# Side-chain edits in a minibinder against riboflavin kinase

An alanine-rich helix gives a binder little to grip: its shallow, nonpolar surface lies between long polar and charged side chains that compete for partners with water. This is the problem posed by a site on riboflavin kinase from Candidatus Peregrinibacteria, approached here with a helical, 78-residue minibinder. All structures and interface effects are computed rather than measured.

Target sequence: MSSSATRFTARIVPGTGRGKRMGVPTFNLDLPSVPADLSEGIYAAYASLDGQRLPAVVHYGPRLFHGESTSFEVHLLDSPPPPASSLTVEMVERLRSVRSFATEEALKAQIAMDMAQARAILAQP

Starting binder: QRLTQGEVERFMSRLRAVLRAKAAATSSPDWKKAFRDLLLAFEILAKNFDADDEELVALYAQLADLFDDILRYYRKAQ

Modelled complex:
Amino acid sequence: MSSSATRFTARIVPGTGRGKRMGVPTFNLDLPSVPADLSEGIYAAYASLDGQRLPAVVHYGPRLFHGESTSFEVHLLDSPPPPASSLTVEMVERLRSVRSFATEEALKAQIAMDMAQARAILAQP
Amino acid sequence: QRLTQGEVERFMSRLRAVLRAKAAATSSPDWKKAFRDLLLAFEILAKNFDADDEELVALYAQLADLFDDILRYYRKAQ
């Protein structure tokens, strides 16, 4: 019996388009639906839609590099986000805290590292 | 700054070679993708390396730790 898994369903809302411009398109989720006790951070997670459980990375918190307020963003590791109105998210493991970066290159490197870490965590039995 | 550019370049060259070999050796699509993502992080850092950039130096340290973690996960999954 797992005692620590966080799982919830949220409506997909319009984003800023920034993730798409950076080559990391995301679902943006309605913040009031995010559990109040979930800590901000970067997570390995599963996103479920249309009966499929898909590996993902979550960014929950402010986008400090861009000076933007808190968002909950889900990036599917294996595909761009298909059209959908809602998403069920299962948080598997927190990878790190949200942080700022001085350059876009450093941000991109960290994103690649987060994706690799998430894949490895999610590939475990 | 404790690291020289030459020291970091030699370290990254070895990690890059190991990651390429691991990605080529595994038949698991998930693990192949994990090793490729790690290699992507390495390629970005190597392309933009500046020994006086504390942020990039910290990211190299994190990459080394992540590489060790991913190898541990991989061995456990075998």
């Amino acid at each position: 019996m797992s005692s620590s898994a966080t799982r919830f369903t949220a409506r997909i809302v319009p984003g800023t388009g920034r993730g798409k411009r950076m080559g990391v398109p995301t679902f943006n989720l309605d913040l009031p639906s995010v559990p109040a006790d979930l800590s901000e951070g970067i997570y390995a997670a599963y996103a479920s839609l249309d009966g499929q459980r898909l590996p993902a990375v979550v960014h929950y918190g402010p986008r400090l590099f861009h000076g933007e307020s808190t968002s909950f963003e889900v990036h599917l590791l294996d595909s761009p986000p298909p059209p959908a109105s809602s998403l069920t998210v299962e948080m598997v493991e927190r990878l790190r805290s949200v942080r700022s970066f001085a350059t876009e290159e450093a941000l991109k490197a960290q994103i690649a590292m987060d994706m690799a870490q998430a894949r490895a965590i999610l590939a475990q039995p | 700054q404790r690291l020289t550019q030459g020291e970091v370049e030699r370290f990254m060259s070895r990690l890059r070679a190991v990651l390429r070999a691991k990605a080529a050796a595994t038949s698991s699509p998930d693990w192949k993708k994990a090793f490729r993502d790690l290699l992507l992080a390495f390629e970005i850092l190597a392309k933009n390396f500046d020994a006086d950039d504390e942020e990039l130096v910290a990211l190299y340290a994190q990459l080394a730790d992540l590489f060790d973690d991913i190898l541990r996960y991989y061995r456990k999954a075998q």

The binder's second and third helices lie against the target helix that spans Glu105 to Ala123. Residues cited with numbers of 78 and above are the target's; the others are the binder's. Each step edits the template, the best design so far, and is compared with it.

## Step 1: I44K and E55D

For I44K with E55D, the model expects binding to fall sharply. Ile44, in the second helix, rests on target Glu105, Lys108 and Ala109. Glu55, in the third, forms a salt bridge with Arg99 and a hydrogen bond to the Ala102 backbone. Neither replacement keeps a stable contact, and the binder shifts.

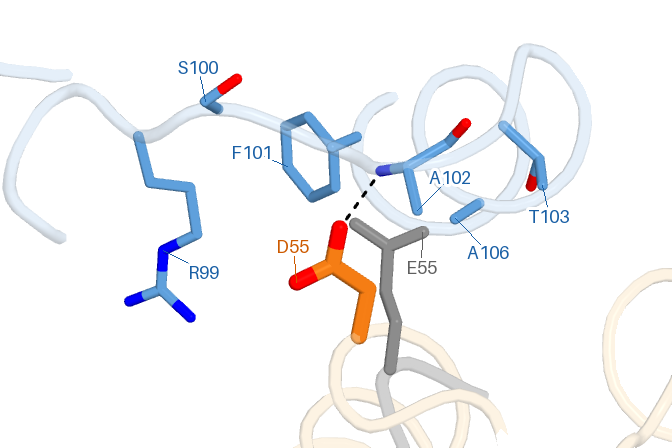
E55D near target Arg99, Phe101 and Ala102, with the old side chain gray, the new one orange and target residues blue. The close-ups each come from a single predicted structure, whose polar contacts are dashed; the text goes by what most predictions agree on, which may be fewer bonds.

## Step 2: I44R and N48L

With I44R and N48L, predicted association is strongly disfavored relative to the template. Ile44 and the loop residue Asn48 both touch target Glu105 beforehand, but the variant cannot be placed reliably. As in the previous step, a positive charge near Lys108 may be a poor substitute for nonpolar packing.

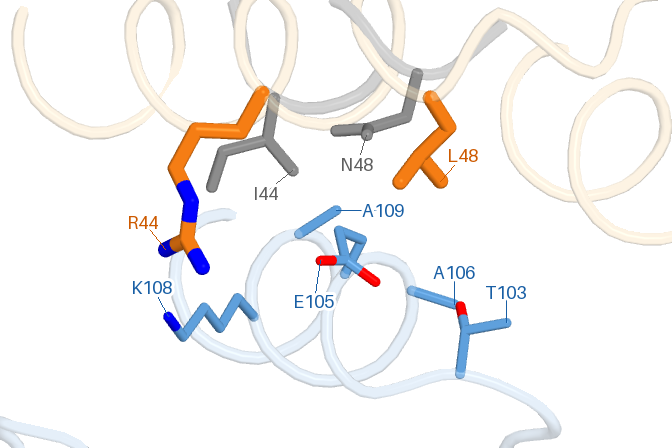
I44R and N48L laid onto the template's pose, near target Glu105, Lys108 and Ala109.

## Step 3: E55D and L59I

Engineered into the template, E55D and L59I greatly loosen predicted binding. Asp55 keeps the Arg99 salt bridge and backbone hydrogen bond, while Ile59 extends from target Ala106 to Ala109, Gln110 and Met113. Packing is lost between Asp55 and Ala102 and between Leu45 and Ala109, which hardly explains so large a drop.

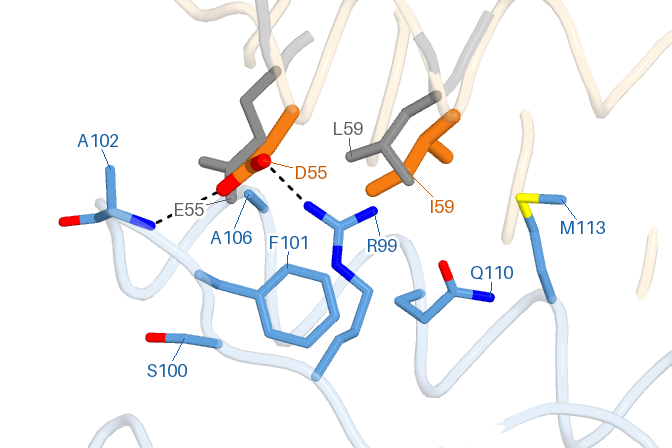
E55D and L59I near target Arg99, Ala106 and Met113.

## Step 4: W31F and D37F

The prediction for W31F with D37F is much worse. In the second helix, Trp31 covers target Ala120 and Ala123, and Asp37 pairs with Arg119. The binder adopts a different pose, with Phe31 on Ala116 and Phe37 on Lys108 and Ala109, suggesting that one or both original residues help set its position.

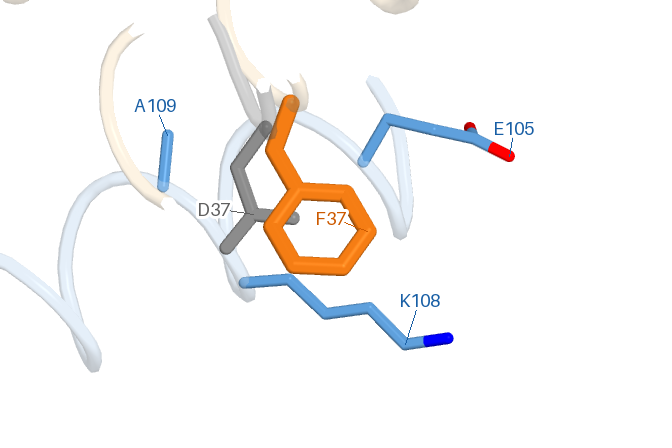
D37F near target Glu105, Lys108 and Ala109, with the old binder laid onto the new pose.

## Step 5: L59M and L66F

If L59M and L66F are introduced, the target is expected to find the binder a looser partner. Met59 reaches beyond target Ala106 to Phe101, Ala109 and Gln110, and Phe66 keeps leucine's partners, Met113 and Gln117. Ile70 moves from Ala116 to Gln117, so the added bulk may disturb the third helix's fit.

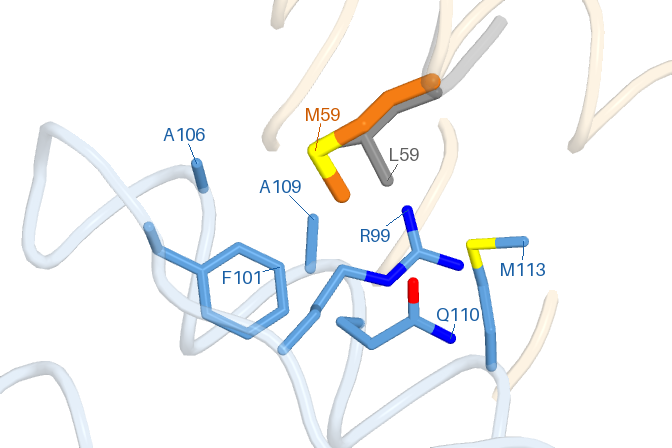
L59M near target Phe101, Ala106 and Gln110.

## Step 6: D37N and Y73R

For D37N with Y73R, the model expects binding to rise. Asn37 trades the salt bridge with target Arg119 for a hydrogen bond and packs against Met115 as well as Ala116. Late in the third helix, Arg73 gives up tyrosine's packing on Ala120 and Ile121, keeps Gln124 and pairs with Glu93. Either new polar interaction could contribute, and both edits enter the template.

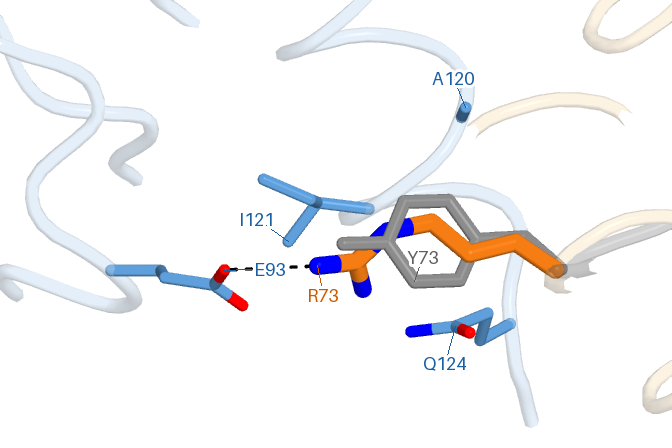
Y73R near target Glu93, Ala120, Ile121 and Gln124.

## Step 7: L38K and L59E

With L38K and L59E, predicted association is heavily disfavored, and no dependable pose emerges. The original leucines lie on target Ala116 and Ala106. Those methyl groups cannot compensate a charge for the water it sheds, a plausible cause of the decline.

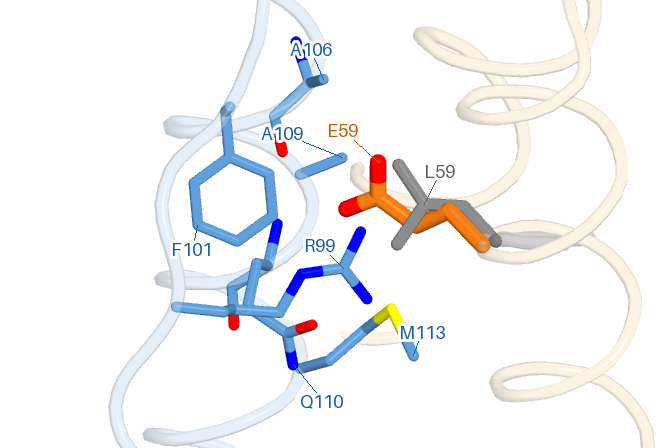
L59E laid onto the template's pose, near target Phe101, Ala106 and Gln110.

## Step 8: L63P and R73V

Introducing L63P and R73V greatly weakens modelled binding, leaving the placement uncertain. Proline replaces a leucine that contacts target Met113 and probably distorts the third helix. Valine cannot reproduce the Arg73 salt bridge with Glu93.

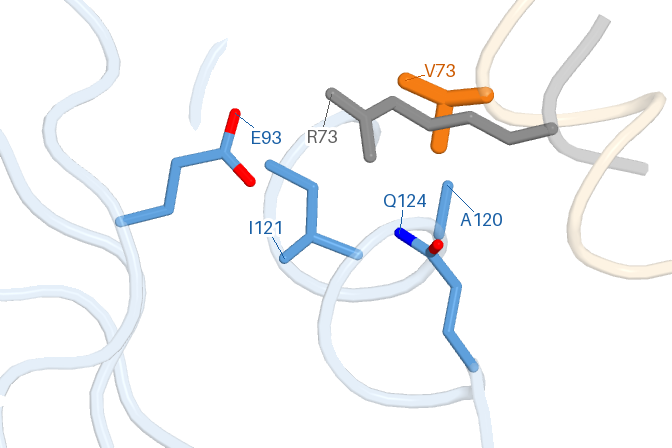
R73V near target Glu93 and Gln124.

## Step 9: L38Y and L63I

L38Y with L63I is predicted to be worse. Tyr38 still meets target Ala116, Ile63 still meets Met113, and Ala41 gains Ala112. These contacts do not account for the decline.

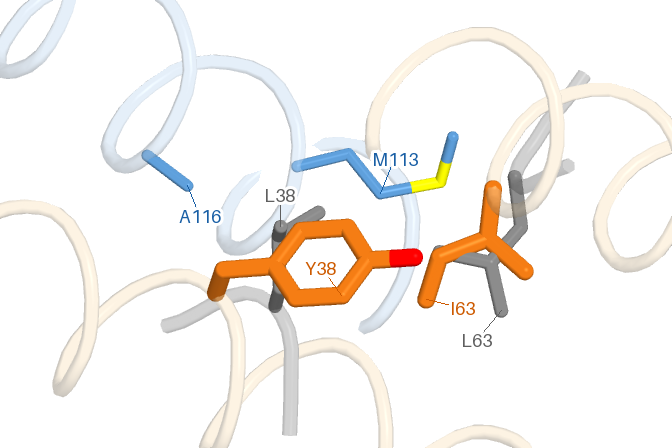
L38Y and L63I near target Met113 and Ala116.

## Step 10: L59N and L66V

Given L59N and L66V, the binder is expected to be an essentially unchanged partner. Asn59 leaves target Ala106 to hydrogen-bond with Arg99, and Val66 retains Met113 and Gln117. New packing along the second helix may offset Glu55's loss of Phe101 and Ala106. The template is retained.

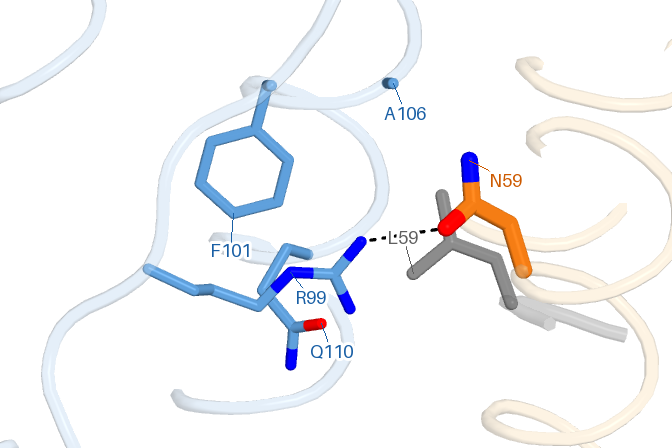
L59N near target Arg99 and Ala106.

## Step 11: A34L and D69V

For A34L with D69V, the model expects binding to fall steeply. Leu34 presses on target Arg119 and Ala120, which alanine only grazes, while position 69 stays clear of the target. Trp31 loses Ala120 and Ala123, suggesting that leucine props this end of the second helix away.

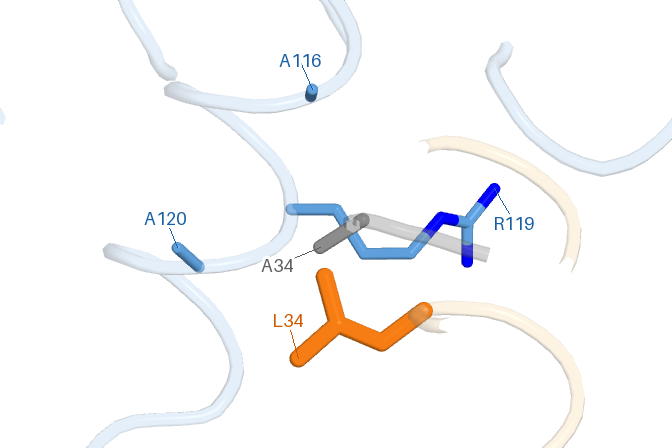
A34L near target Ala116, Arg119 and Ala120.

## Step 12: L59Y and L63Y

With L59Y and L63Y, predicted association is on par with the template. Tyr59 hydrogen-bonds to target Arg99 and contacts Phe101. Tyr63 keeps Met113 and adds hydrogen bonds to Gln110 and the nearby backbone. Glu55, however, loses Phe101 and Ala102, perhaps cancelling these gains, and neither edit is kept.

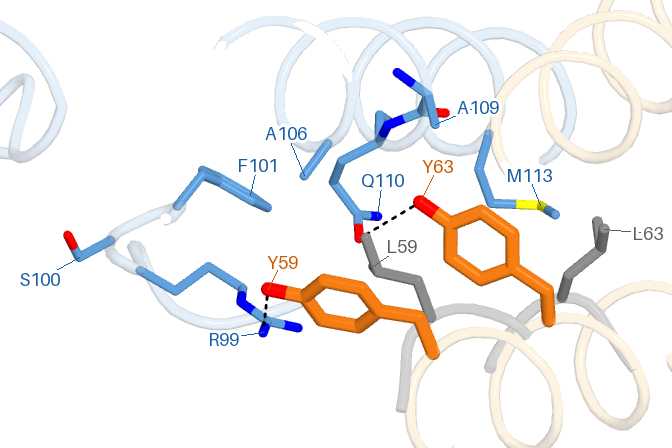
L59Y and L63Y near target Arg99, Gln110 and Met113.

## Step 13: I44F and L63G

Engineered into the template, I44F and L63G tighten predicted binding. Phe44 lies on target Lys108 and Ala109, dropping isoleucine's contact with Glu105, and Gly63 scarcely reaches Met113. Ala41 gains Ala112, Leu59 gains Gln110, and Gln62 hydrogen-bonds to Gln110. The ring may suit the shallow surface, or glycine may let the helices settle closer. Both edits are carried forward.

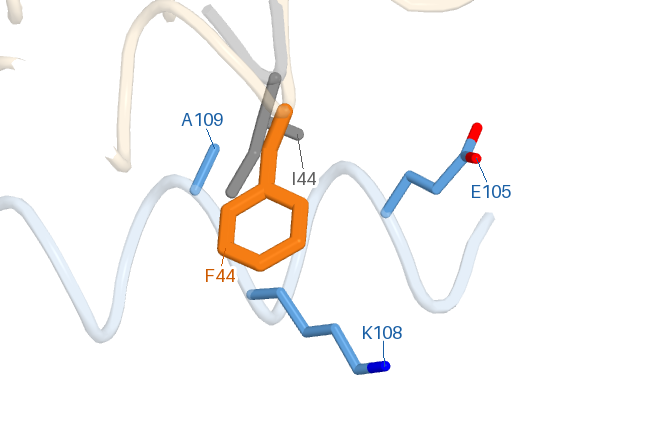
I44F near target Glu105, Lys108 and Ala109.

## Step 14: L40A and L59N

The prediction for L40A with L59N is worse. Ala40 largely loses leucine's hold on target Ala112, and Asn59 exchanges packing on Ala106 and Gln110 for a hydrogen bond to Arg99. The earlier tolerance of L59N points toward L40A, although the template and accompanying edit both differ.

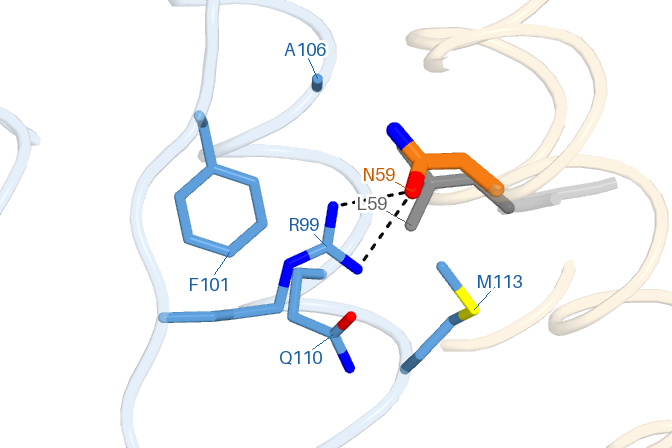
L59N near target Arg99, Ala106 and Gln110.

## Step 15: N37D and F44M

If N37D and F44M are introduced, the target is expected to find a looser partner. Asp37 restores the salt bridge with target Arg119 but loses Met115. Met44 keeps Lys108 and Ala109, while Leu40 loses Ala112. The restored charge pair apparently does not make up for the lost packing.

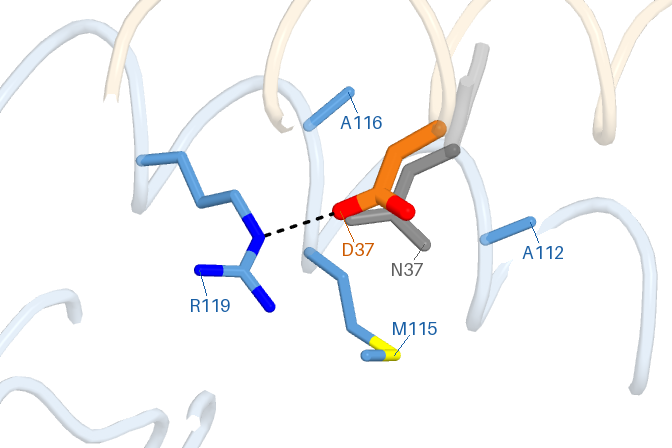
N37D near target Met115, Ala116 and Arg119.

## Step 16: N37Q and L66S

For N37Q with L66S, the model expects binding to fall. The longer Gln37 keeps target Met115 and Ala116 but no longer hydrogen-bonds to Arg119. Ser66 loses Met113 and only brushes Gln117, and the Gln62 hydrogen bond to Gln110 disappears. Either edit could be responsible.

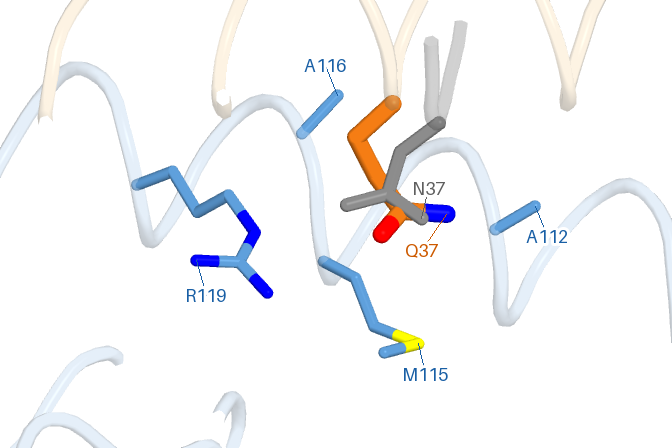
N37Q near target Met115, Ala116 and Arg119.

## Step 17: A41E and F44N

With A41E and F44N, predicted association is strongly disfavored. Ala41 nestles against target Ala109, Ala112 and Met113, whereas Glu41 keeps only Ala112, and Asn44 has no lasting contact. Asn37 and Leu40 also lose packing, consistent with polar groups lifting the second helix off a nonpolar patch.

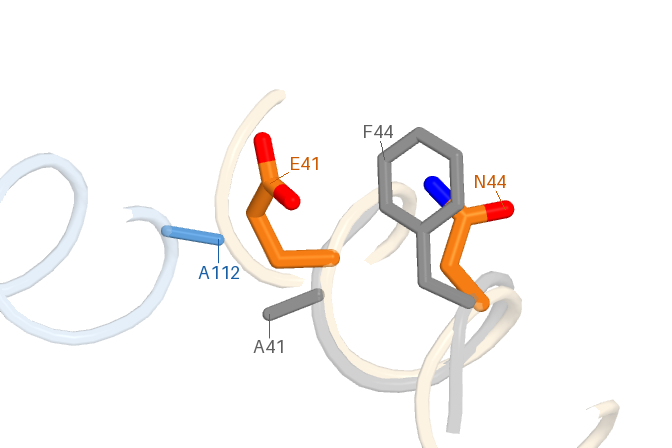
A41E and F44N near target Ala112, with the old binder laid onto the new pose.

## The resulting design

The best design comes from step 13 and carries D37N, I44F, L63G and Y73R. Its predicted binding is far better than that of the starting binder, and its interface is modelled with confidence. Here Arg73 contacts target Ala120 and hydrogen-bonds to Gln124, so the earlier Glu93 salt bridge is not a constant feature.

Final binder: QRLTQGEVERFMSRLRAVLRAKAAATSSPDWKKAFRNLLLAFEFLAKNFDADDEELVALYAQGADLFDDILRRYRKAQ

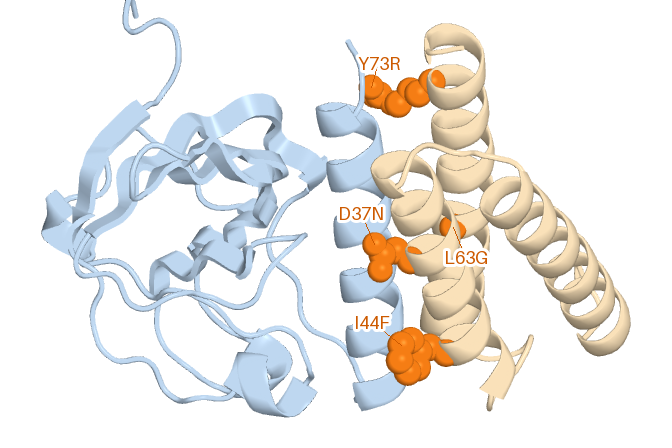
The final complex, with the target pale blue, the binder pale orange and side chains that differ from the start as orange spheres.

## What the target wants from a binder

Because edits come in pairs, preferences at single positions are inferences. The predictions favor close nonpolar packing along the target's alanines: Trp31 over Ala120 and Ala123, Leu40 on Ala112, and Phe44 on Lys108 and Ala109, with small residues at binder positions 34 and 41. On the third helix, they favor leucine or valine at 66 against Met113, alongside the unedited Ile70. Position 59 can accept leucine, asparagine or tyrosine, and 63 can accept glycine or tyrosine, depending on the accompanying edits.

Around this strip, the predictions favor polar side chains of suitable reach: Glu55 for target Arg99 and the Ala102 backbone, Asn37 for Arg119, and Arg73 near Gln124. They disfavor charges at binder positions 38, 41 and 59, charged or polar groups at 44, bulk at 34, aspartate at 55 and proline within the third helix. Added contacts offer little predicted benefit when they displace packing that is already in place.